The target is the addiction module toxin RelE from Gammaproteobacteria. Its binding site is a mostly helical surface where hydrophobic side chains lie among charged ones, bordered by the N-terminus and an adjoining strand.

Target sequence: MLLLEQTKTFKKSLKKYQHKKIILEELKYIVELLLNEKPIPTKYRDHELKGNHVGIRELHLKPDALLLYIKMDRKKITLMAIGSHSEIF

The starting binder is a nanobody of 122 residues: QVQLQESGGGLVQPGGSLRLSCAASGFTVGKNAMYWVRQAPGEGREWVSVITSAGGATYYADSVKGRFTIARDNVKNTLYLLMDSLKSDDTAVYYCAALTNDYARDQLGIHWGQGTQVTVSS

Modelled complex:
Amino acid sequence: MLLLEQTKTFKKSLKKYQHKKIILEELKYIVELLLNEKPIPTKYRDHELKGNHVGIRELHLKPDALLLYIKMDRKKITLMAIGSHSEIF
Amino acid sequence: QVQLQESGGGLVQPGGSLRLSCAASGFTVGKNAMYWVRQAPGEGREWVSVITSAGGATYYADSVKGRFTIARDNVKNTLYLLMDSLKSDDTAVYYCAALTNDYARDQLGIHWGQGTQVTVSS
Repeated sequence: MLLLEQTKTFKKSLKKYQHKKIILEELKYIVELLLNEKPIPTKYRDHELKGNHVGIRELHLKPDALLLYIKMDRKKITLMAIGSHSEIF
Repeated sequence: QVQLQESGGGLVQPGGSLRLSCAASGFTVGKNAMYWVRQAPGEGREWVSVITSAGGATYYADSVKGRFTIARDNVKNTLYLLMDSLKSDDTAVYYCAALTNDYARDQLGIHWGQGTQVTVSS
């Protein structure tokens, strides 16, 4: 099990989803896979961001609900942000 | 509120057995990833075992494979660790942990119990 870290930005952005049970349960499932170093299903479109976001990965919990995170191999997962594309970028 | 309470630790001789229990409240054990983690004196925390949320797959650290068994009872909402063939190196505080949403606190996180001491000594 990797260590789980959550940034202040992530925790703040997560509050917008406090009543969105389906998205919160999807997030829980994805974080379980990340912590246990299991493959992310292709439907989530997990990929590394390019340019000045080197090292940051993005996936889609729902079409307009993105998760941004950093994986430090065999050490930790850092959750960076959750939100729509326009809220994050 | 999410709460985890471990029990079943104690003093045991090398080669002995123990069963640890972790009573859970505020979430369903069968719907969440559940973990055992231990901390030996002067050491960092070491992952021991996981039972996954979906499918109930079990995984073990190499140091305990073949000796320890993780299990859950969804009716009692309780996690177990069956420890066999105990060695002095297994001496540690054992923590139950869960990855779950705490909807009352608007948090996703790893929730920890208080720990139970296991001491393997001749």

Numbering is sequential along each chain. At the start, the binder's CDR1 and CDR2 meet target Glu32 and its neighbors, while CDR3 covers target Leu24, Leu27, Val31 and Leu35. All structures and binding effects described here come from computation, and none has been measured.

Problem: Binder Asp106, in CDR3, rests against target Gln18. What does lengthening it with Asp106Glu do?

Solution: The edit is predicted to be tolerated, with no real change. Glu106 makes no lasting target contact, which suggests that the aspartate's contact is worth little. The starting design stays.

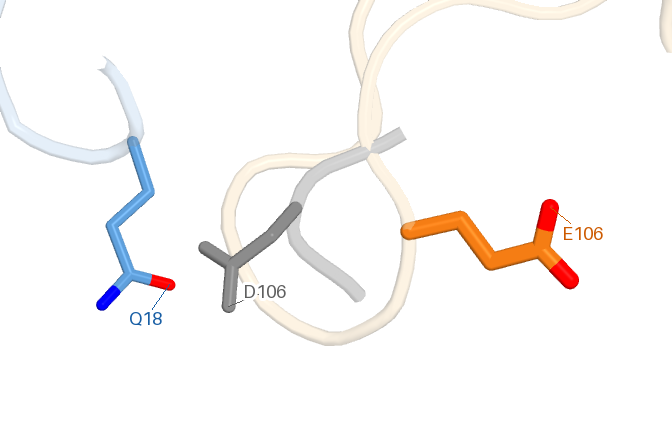
Asp106Glu is shown near target Gln18, with the old side chain gray, the new one orange and the target residue blue. Dashes in these pictures mark polar contacts in a single prediction; a bond that most other predictions lack is treated as absent in the text.

Problem: Binder Ser53 in CDR2 hydrogen-bonds to target Glu32 through both backbone and side chain, and binder Leu99 in CDR3 lies against target Val31, Glu32 and Leu35. How does Ser53Arg/Leu99Gly fare?

Solution: This variant is predicted to be severely damaging, and it cannot be reliably placed on the target. Arginine may crowd a snug site while glycine removes hydrophobic contact, but their effects cannot be separated.

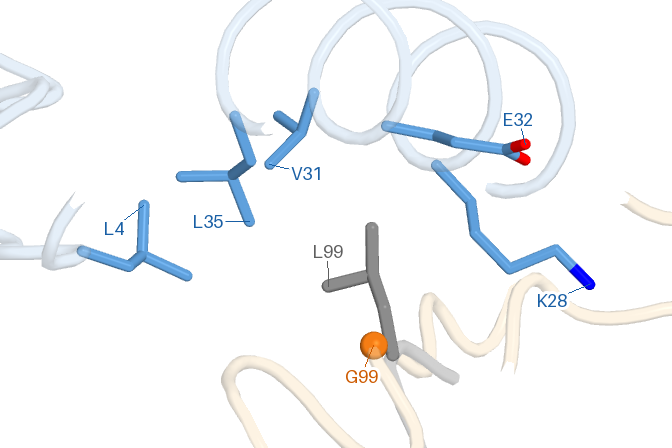
Leu99Gly is overlaid on the earlier design's pose, near target Val31, Glu32 and Leu35.

Problem: Binder Ala54, in CDR2, has no stable contact with the target. What follows from Ala54Arg?

Solution: Arginine is predicted to be advantageous. It forms a salt bridge with target Glu26 and lies against target Tyr29. In CDR3, Asp106 gains contact with target Lys15, while Asn101 and Tyr103 lose their hydrogen bonds to the target. The new charge pair plausibly outweighs those losses, and Ala54Arg is carried forward.

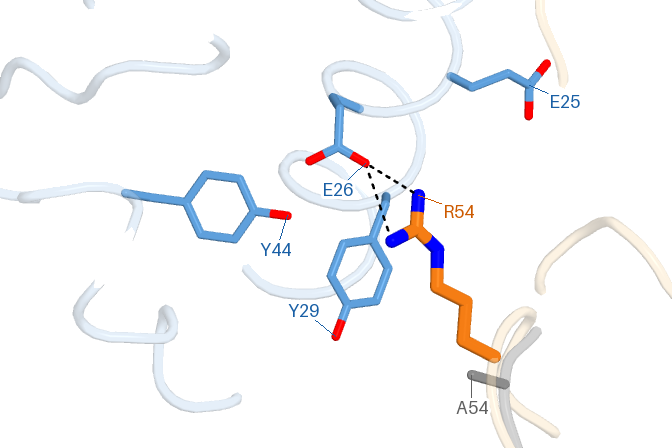
Ala54Arg is shown with target Glu25, Glu26, Tyr29 and Tyr44.

Problem: Binder Arg54 now touches target Glu26 and Tyr29. What happens when Arg54Tyr puts an aromatic ring there?

Solution: The swap is predicted to be strongly damaging relative to the best design so far. Tyr54 still meets target Tyr29 but cannot form the salt bridge, so the positive charge appears to be what counts.

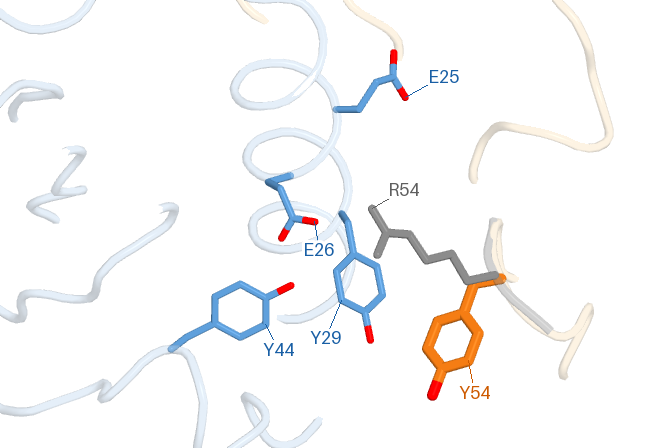
Arg54Tyr appears beside target Glu26 and Tyr29.

Problem: Binder Asp106 now touches target Lys15 and hydrogen-bonds to target Gln18. What is the effect of Asp106Phe?

Solution: Phenylalanine is predicted to be tolerated, without a gain, and is not kept. It rests against the same two residues, perhaps trading a hydrogen bond for nonpolar contact of similar value.

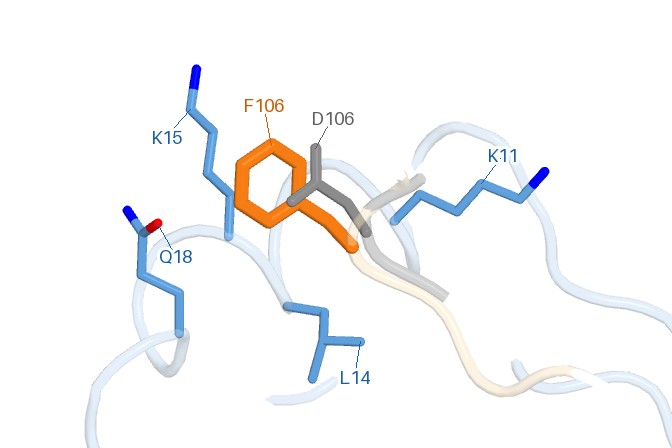
Asp106Phe is shown with target Lys11, Leu14, Lys15 and Gln18.

Problem: Binder Asn32 in CDR1 hydrogen-bonds to target Lys28, and binder Arg54 engages target Glu26 and Tyr29. What comes of Asn32Tyr/Arg54Ile?

Solution: Together the edits are predicted to be highly damaging, and no trustworthy bound arrangement emerges. Removing the arginine's charge is a likely contributor, so the tyrosine's own effect remains unknown.

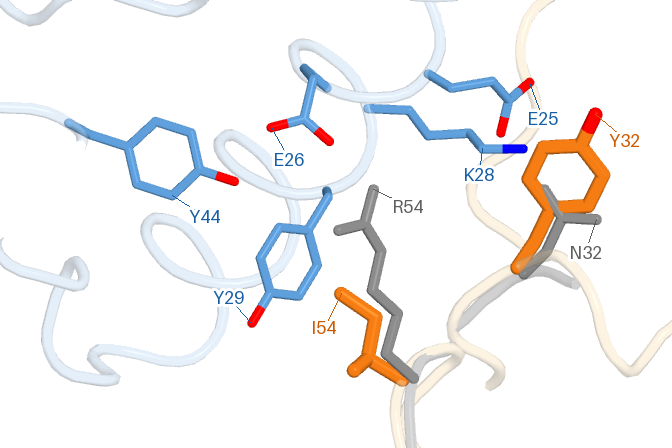
Asn32Tyr/Arg54Ile is laid onto the earlier design's pose, beside target Glu26, Lys28 and Tyr29.

Problem: Binder Tyr35, in CDR1, sits against target Met1 and Asn36 and hydrogen-bonds to the latter. How does Tyr35Leu compare?

Solution: This single edit is predicted to be severely damaging, leaving the binder's placement uncertain. Leucine has neither the ring nor the hydroxyl, and the site probably depends on one or both.

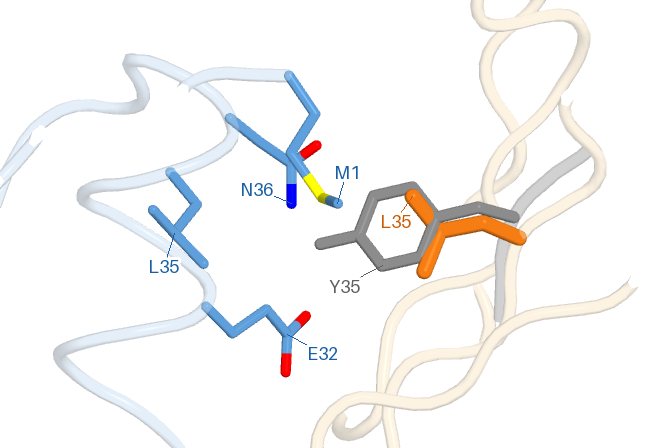
Tyr35Leu is shown among target Met1, Glu32, Leu35 and Asn36.

Problem: Binder Ser53 hydrogen-bonds to target Glu32, while binder Gln107 in CDR3 touches and hydrogen-bonds to target Lys11. What does Ser53Lys/Gln107Thr do?

Solution: The pair is predicted to be very damaging, with no dependable model of the complex. Both variants with a long, positive residue at binder position 53 fare badly, hinting that serine's small size matters, though neither isolates that edit.

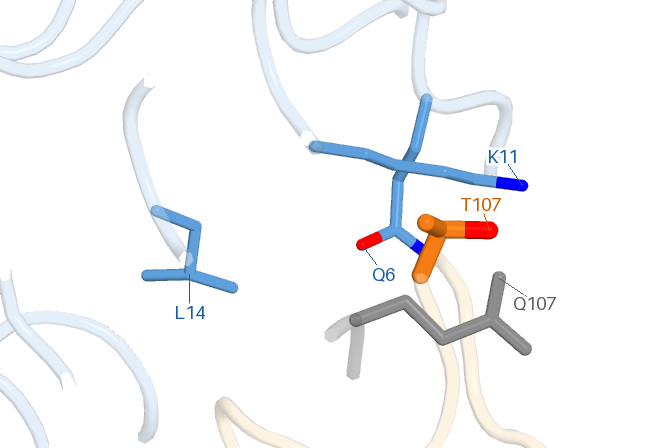
Gln107Thr is superimposed on the earlier design's pose, near target Gln6, Lys11 and Leu14.

Problem: Binder Arg54 pairs with target Glu26 and contacts target Tyr29, whereas binder Arg105 in CDR3 only grazes target Lys11. What about Arg54Leu/Arg105Glu?

Solution: The combination is predicted to be strongly damaging. Leu54 keeps only the contact with target Tyr29, and Glu105 has no consistent partner. The missing salt bridge again fits the result, although the edit at 105 may contribute.

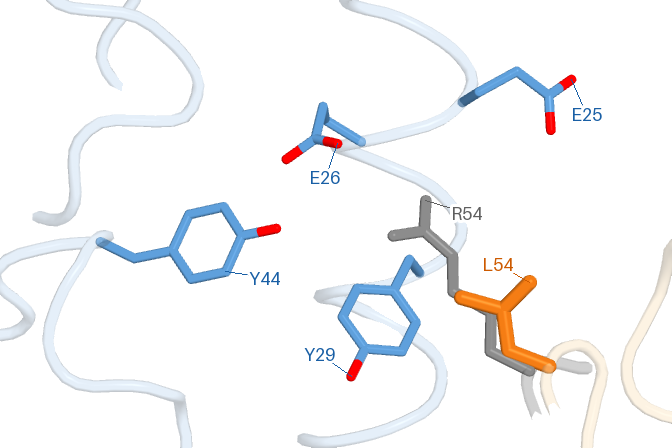
Arg54Leu appears with target Glu26 and Tyr29.

Problem: Binder Tyr59, in CDR2, leans on target Lys38. What happens when Tyr59Phe removes its hydroxyl?

Solution: The removal is predicted to be tolerated, making little difference. Phe59 keeps the same contact, so the hydroxyl seems dispensable. The best design so far still carries only Ala54Arg.

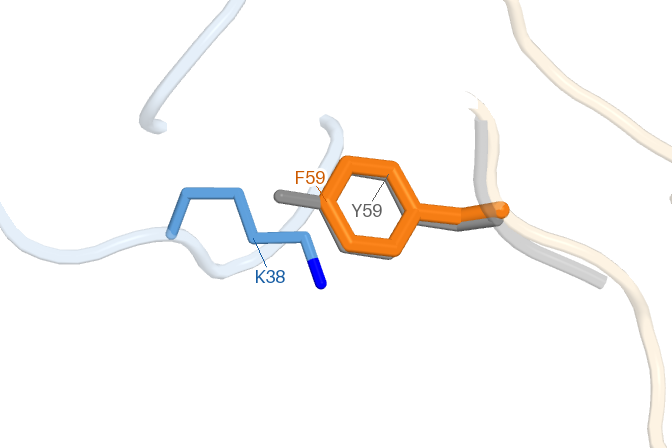
Tyr59Phe is shown next to target Lys38.

Problem: Binder Arg105 brushes target Lys11, and binder Asp106 contacts target Lys15 and Gln18. How does Arg105Thr/Asp106Ile fare?

Solution: This variant is predicted to be advantageous, and both edits are kept. The Thr105 backbone hydrogen-bonds to target Lys15, and Ile106 nestles against target Leu14, Lys15 and Gln18. Binder Asn101 also regains its hydrogen bonds and touches target Lys28. CDR3 may sit better as a whole, but neither edit can be credited alone.

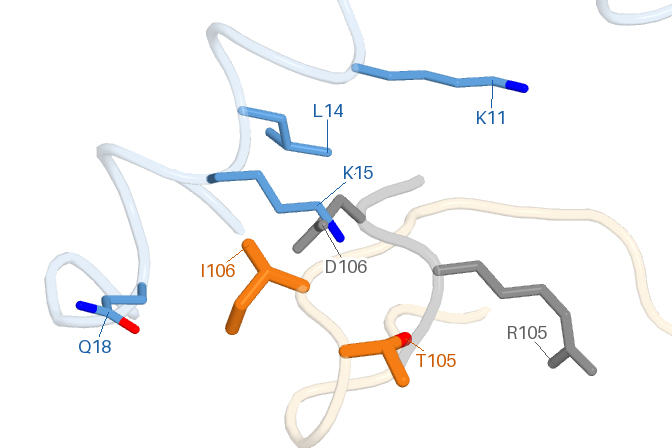
Arg105Thr/Asp106Ile is shown with target Lys11, Leu14, Lys15 and Gln18.

Problem: In the best design so far, binder Gln107 makes only glancing contact with target Leu14 and Lys15. What does Gln107Tyr change?

Solution: Tyrosine here is predicted to be damaging. It lies against target Lys11 and Leu14 and hydrogen-bonds to the backbone of that lysine. However, binder Thr105 loses its bond to target Lys15, and binder Asn101 loses its bond to target Glu25 and its packing against target Lys28. The ring may gain its contacts by displacing the rest of the loop.

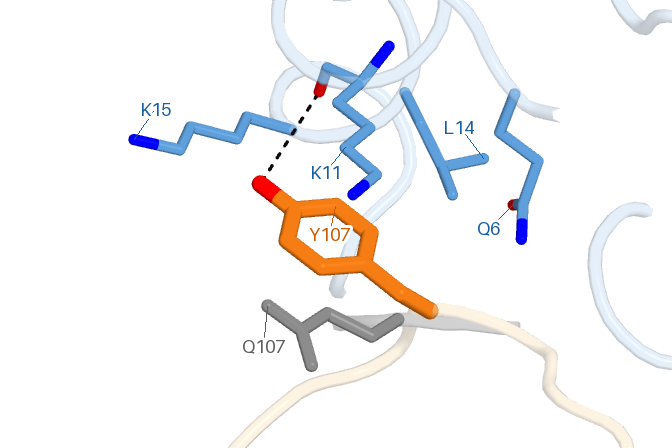
Gln107Tyr appears among target Gln6, Lys11, Leu14 and Lys15.

Problem: Binder Asn101 hydrogen-bonds to target Glu25 and the backbone of target Leu24, and rests against target Leu24 and Lys28. What follows from Asn101Leu?

Solution: The edit is predicted to be advantageous and joins the best design so far. Leu101 retains only the contact with target Leu24, and binder Leu108 loses contact with target Lys28. The contacts alone do not explain the gain. Possibly leucine suits this hydrophobic spot because burying asparagine means stripping water from a polar group.

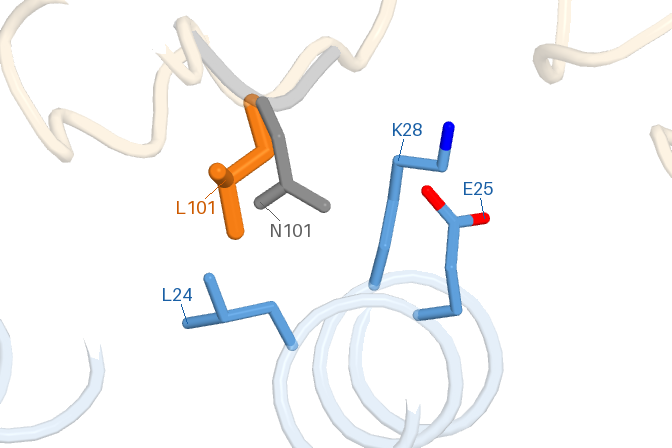
Asn101Leu is shown with target Leu24, Glu25 and Lys28.

Problem: Binder Thr52, in CDR2, just reaches target Glu32. What is the effect of Thr52Arg?

Solution: Arginine at this position is predicted to be damaging. It forms a salt bridge with target Glu32, but binder Ile110 loses contact with target Leu4. That glutamate already has a partner in binder Ser53, so the added bulk may shift the binder for little return.

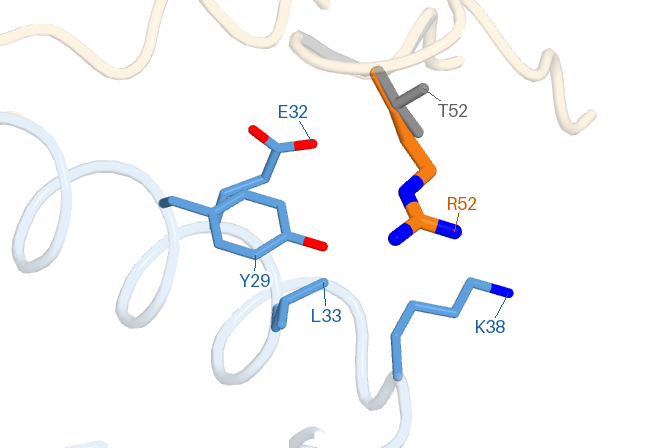
Thr52Arg appears with target Tyr29, Glu32, Leu33 and Lys38.

Problem: Binder Tyr59 lies against target Lys38, and binder Ile106 against target Leu14, Lys15, Gln18 and Leu24. How does the more polar Tyr59Glu/Ile106Ser compare?

Solution: The pair is predicted to be tolerated, coming out about level, and is not adopted. Glu59 forms a salt bridge with target Lys38, while Ser106 touches target Leu14 and hydrogen-bonds to the target backbone at Leu14 and Gln18. Binder Leu101 gains contact with target Leu27 and Lys28, and binder Tyr103 a backbone bond with target His19, but binder Thr105 loses its bond to target Lys15. Gains and losses seem to cancel.

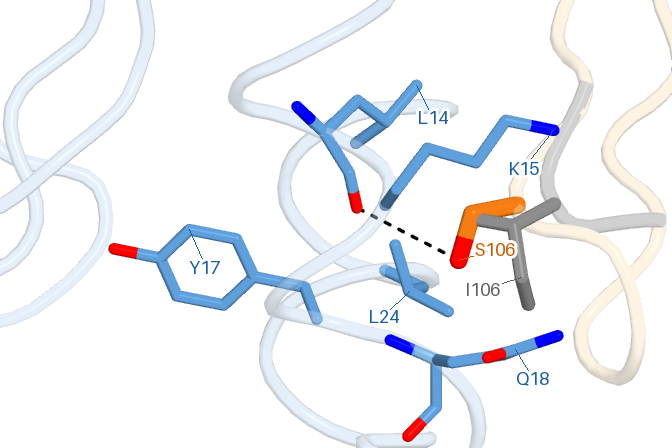
Ile106Ser is shown with target Leu14, Lys15, Gln18 and Leu24.

Problem: Binder Tyr103, in CDR3, covers target Leu24 and hydrogen-bonds to target Glu25. What does Tyr103Leu do?

Solution: Leucine is predicted to be tolerated, with essentially no change, although it only skims target Leu24. The tyrosine's contacts apparently add little, but with nothing gained, Tyr103 stays.

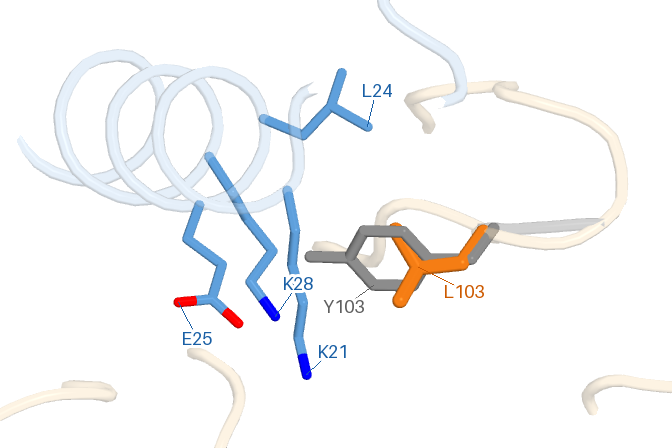
Tyr103Leu appears beside target Lys21, Leu24, Glu25 and Lys28.

Problem: Binder Leu101 touches target Leu24. What happens when Leu101Tyr enlarges it?

Solution: The larger residue is predicted to be damaging. Tyr101 reaches target Leu14, Leu24 and Lys28, but binder Tyr103 and Thr105 lose their hydrogen bonds to the target, and framework Trp47 of the binder parts from target Met1. The ring probably needs more room than this spot offers.

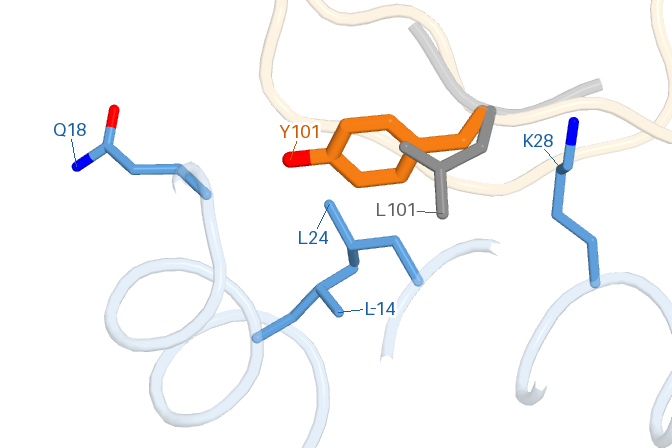
Leu101Tyr is shown among target Leu14, Gln18, Leu24 and Lys28.

The best design overall carries Ala54Arg/Asn101Leu/Arg105Thr/Asp106Ile. Together these edits are predicted to be strongly advantageous over the start, and the interface is modelled with confidence.

Final sequence: QVQLQESGGGLVQPGGSLRLSCAASGFTVGKNAMYWVRQAPGEGREWVSVITSRGGATYYADSVKGRFTIARDNVKNTLYLLMDSLKSDDTAVYYCAALTLDYATIQLGIHWGQGTQVTVSS

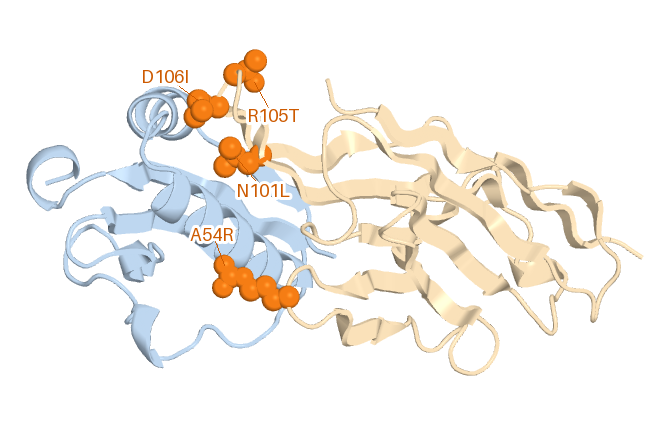
The whole final complex is shown with the target pale blue, the binder pale orange and the side chains that differ from the start as orange spheres.

What, then, does this target want from a binder? The predictions favor arginine at binder position 54, paired with target Glu26, and tyrosine at 35, against target Met1 and Asn36. They also support keeping the small, polar binder Ser53 at target Glu32 and the hydrophobic binder Leu99 on target Val31 and Leu35, though that evidence comes from paired edits. In CDR3 they favor a medium-sized nonpolar residue, leucine, at 101 against target Leu24, and the combination of Thr105 and Ile106 beside target Leu14, Lys15 and Gln18. Binder positions 59, 103 and 106 leave room for alternatives.

The predictions argue against uncharged replacements for binder Arg54, leucine at 35, arginine at 52, tyrosine at 101 or 107 and, less certainly, long positive side chains at 53. They tend to disfavor bulky residues that win a local contact while loosening others, and favor side chains that suit both the chemistry and the space available.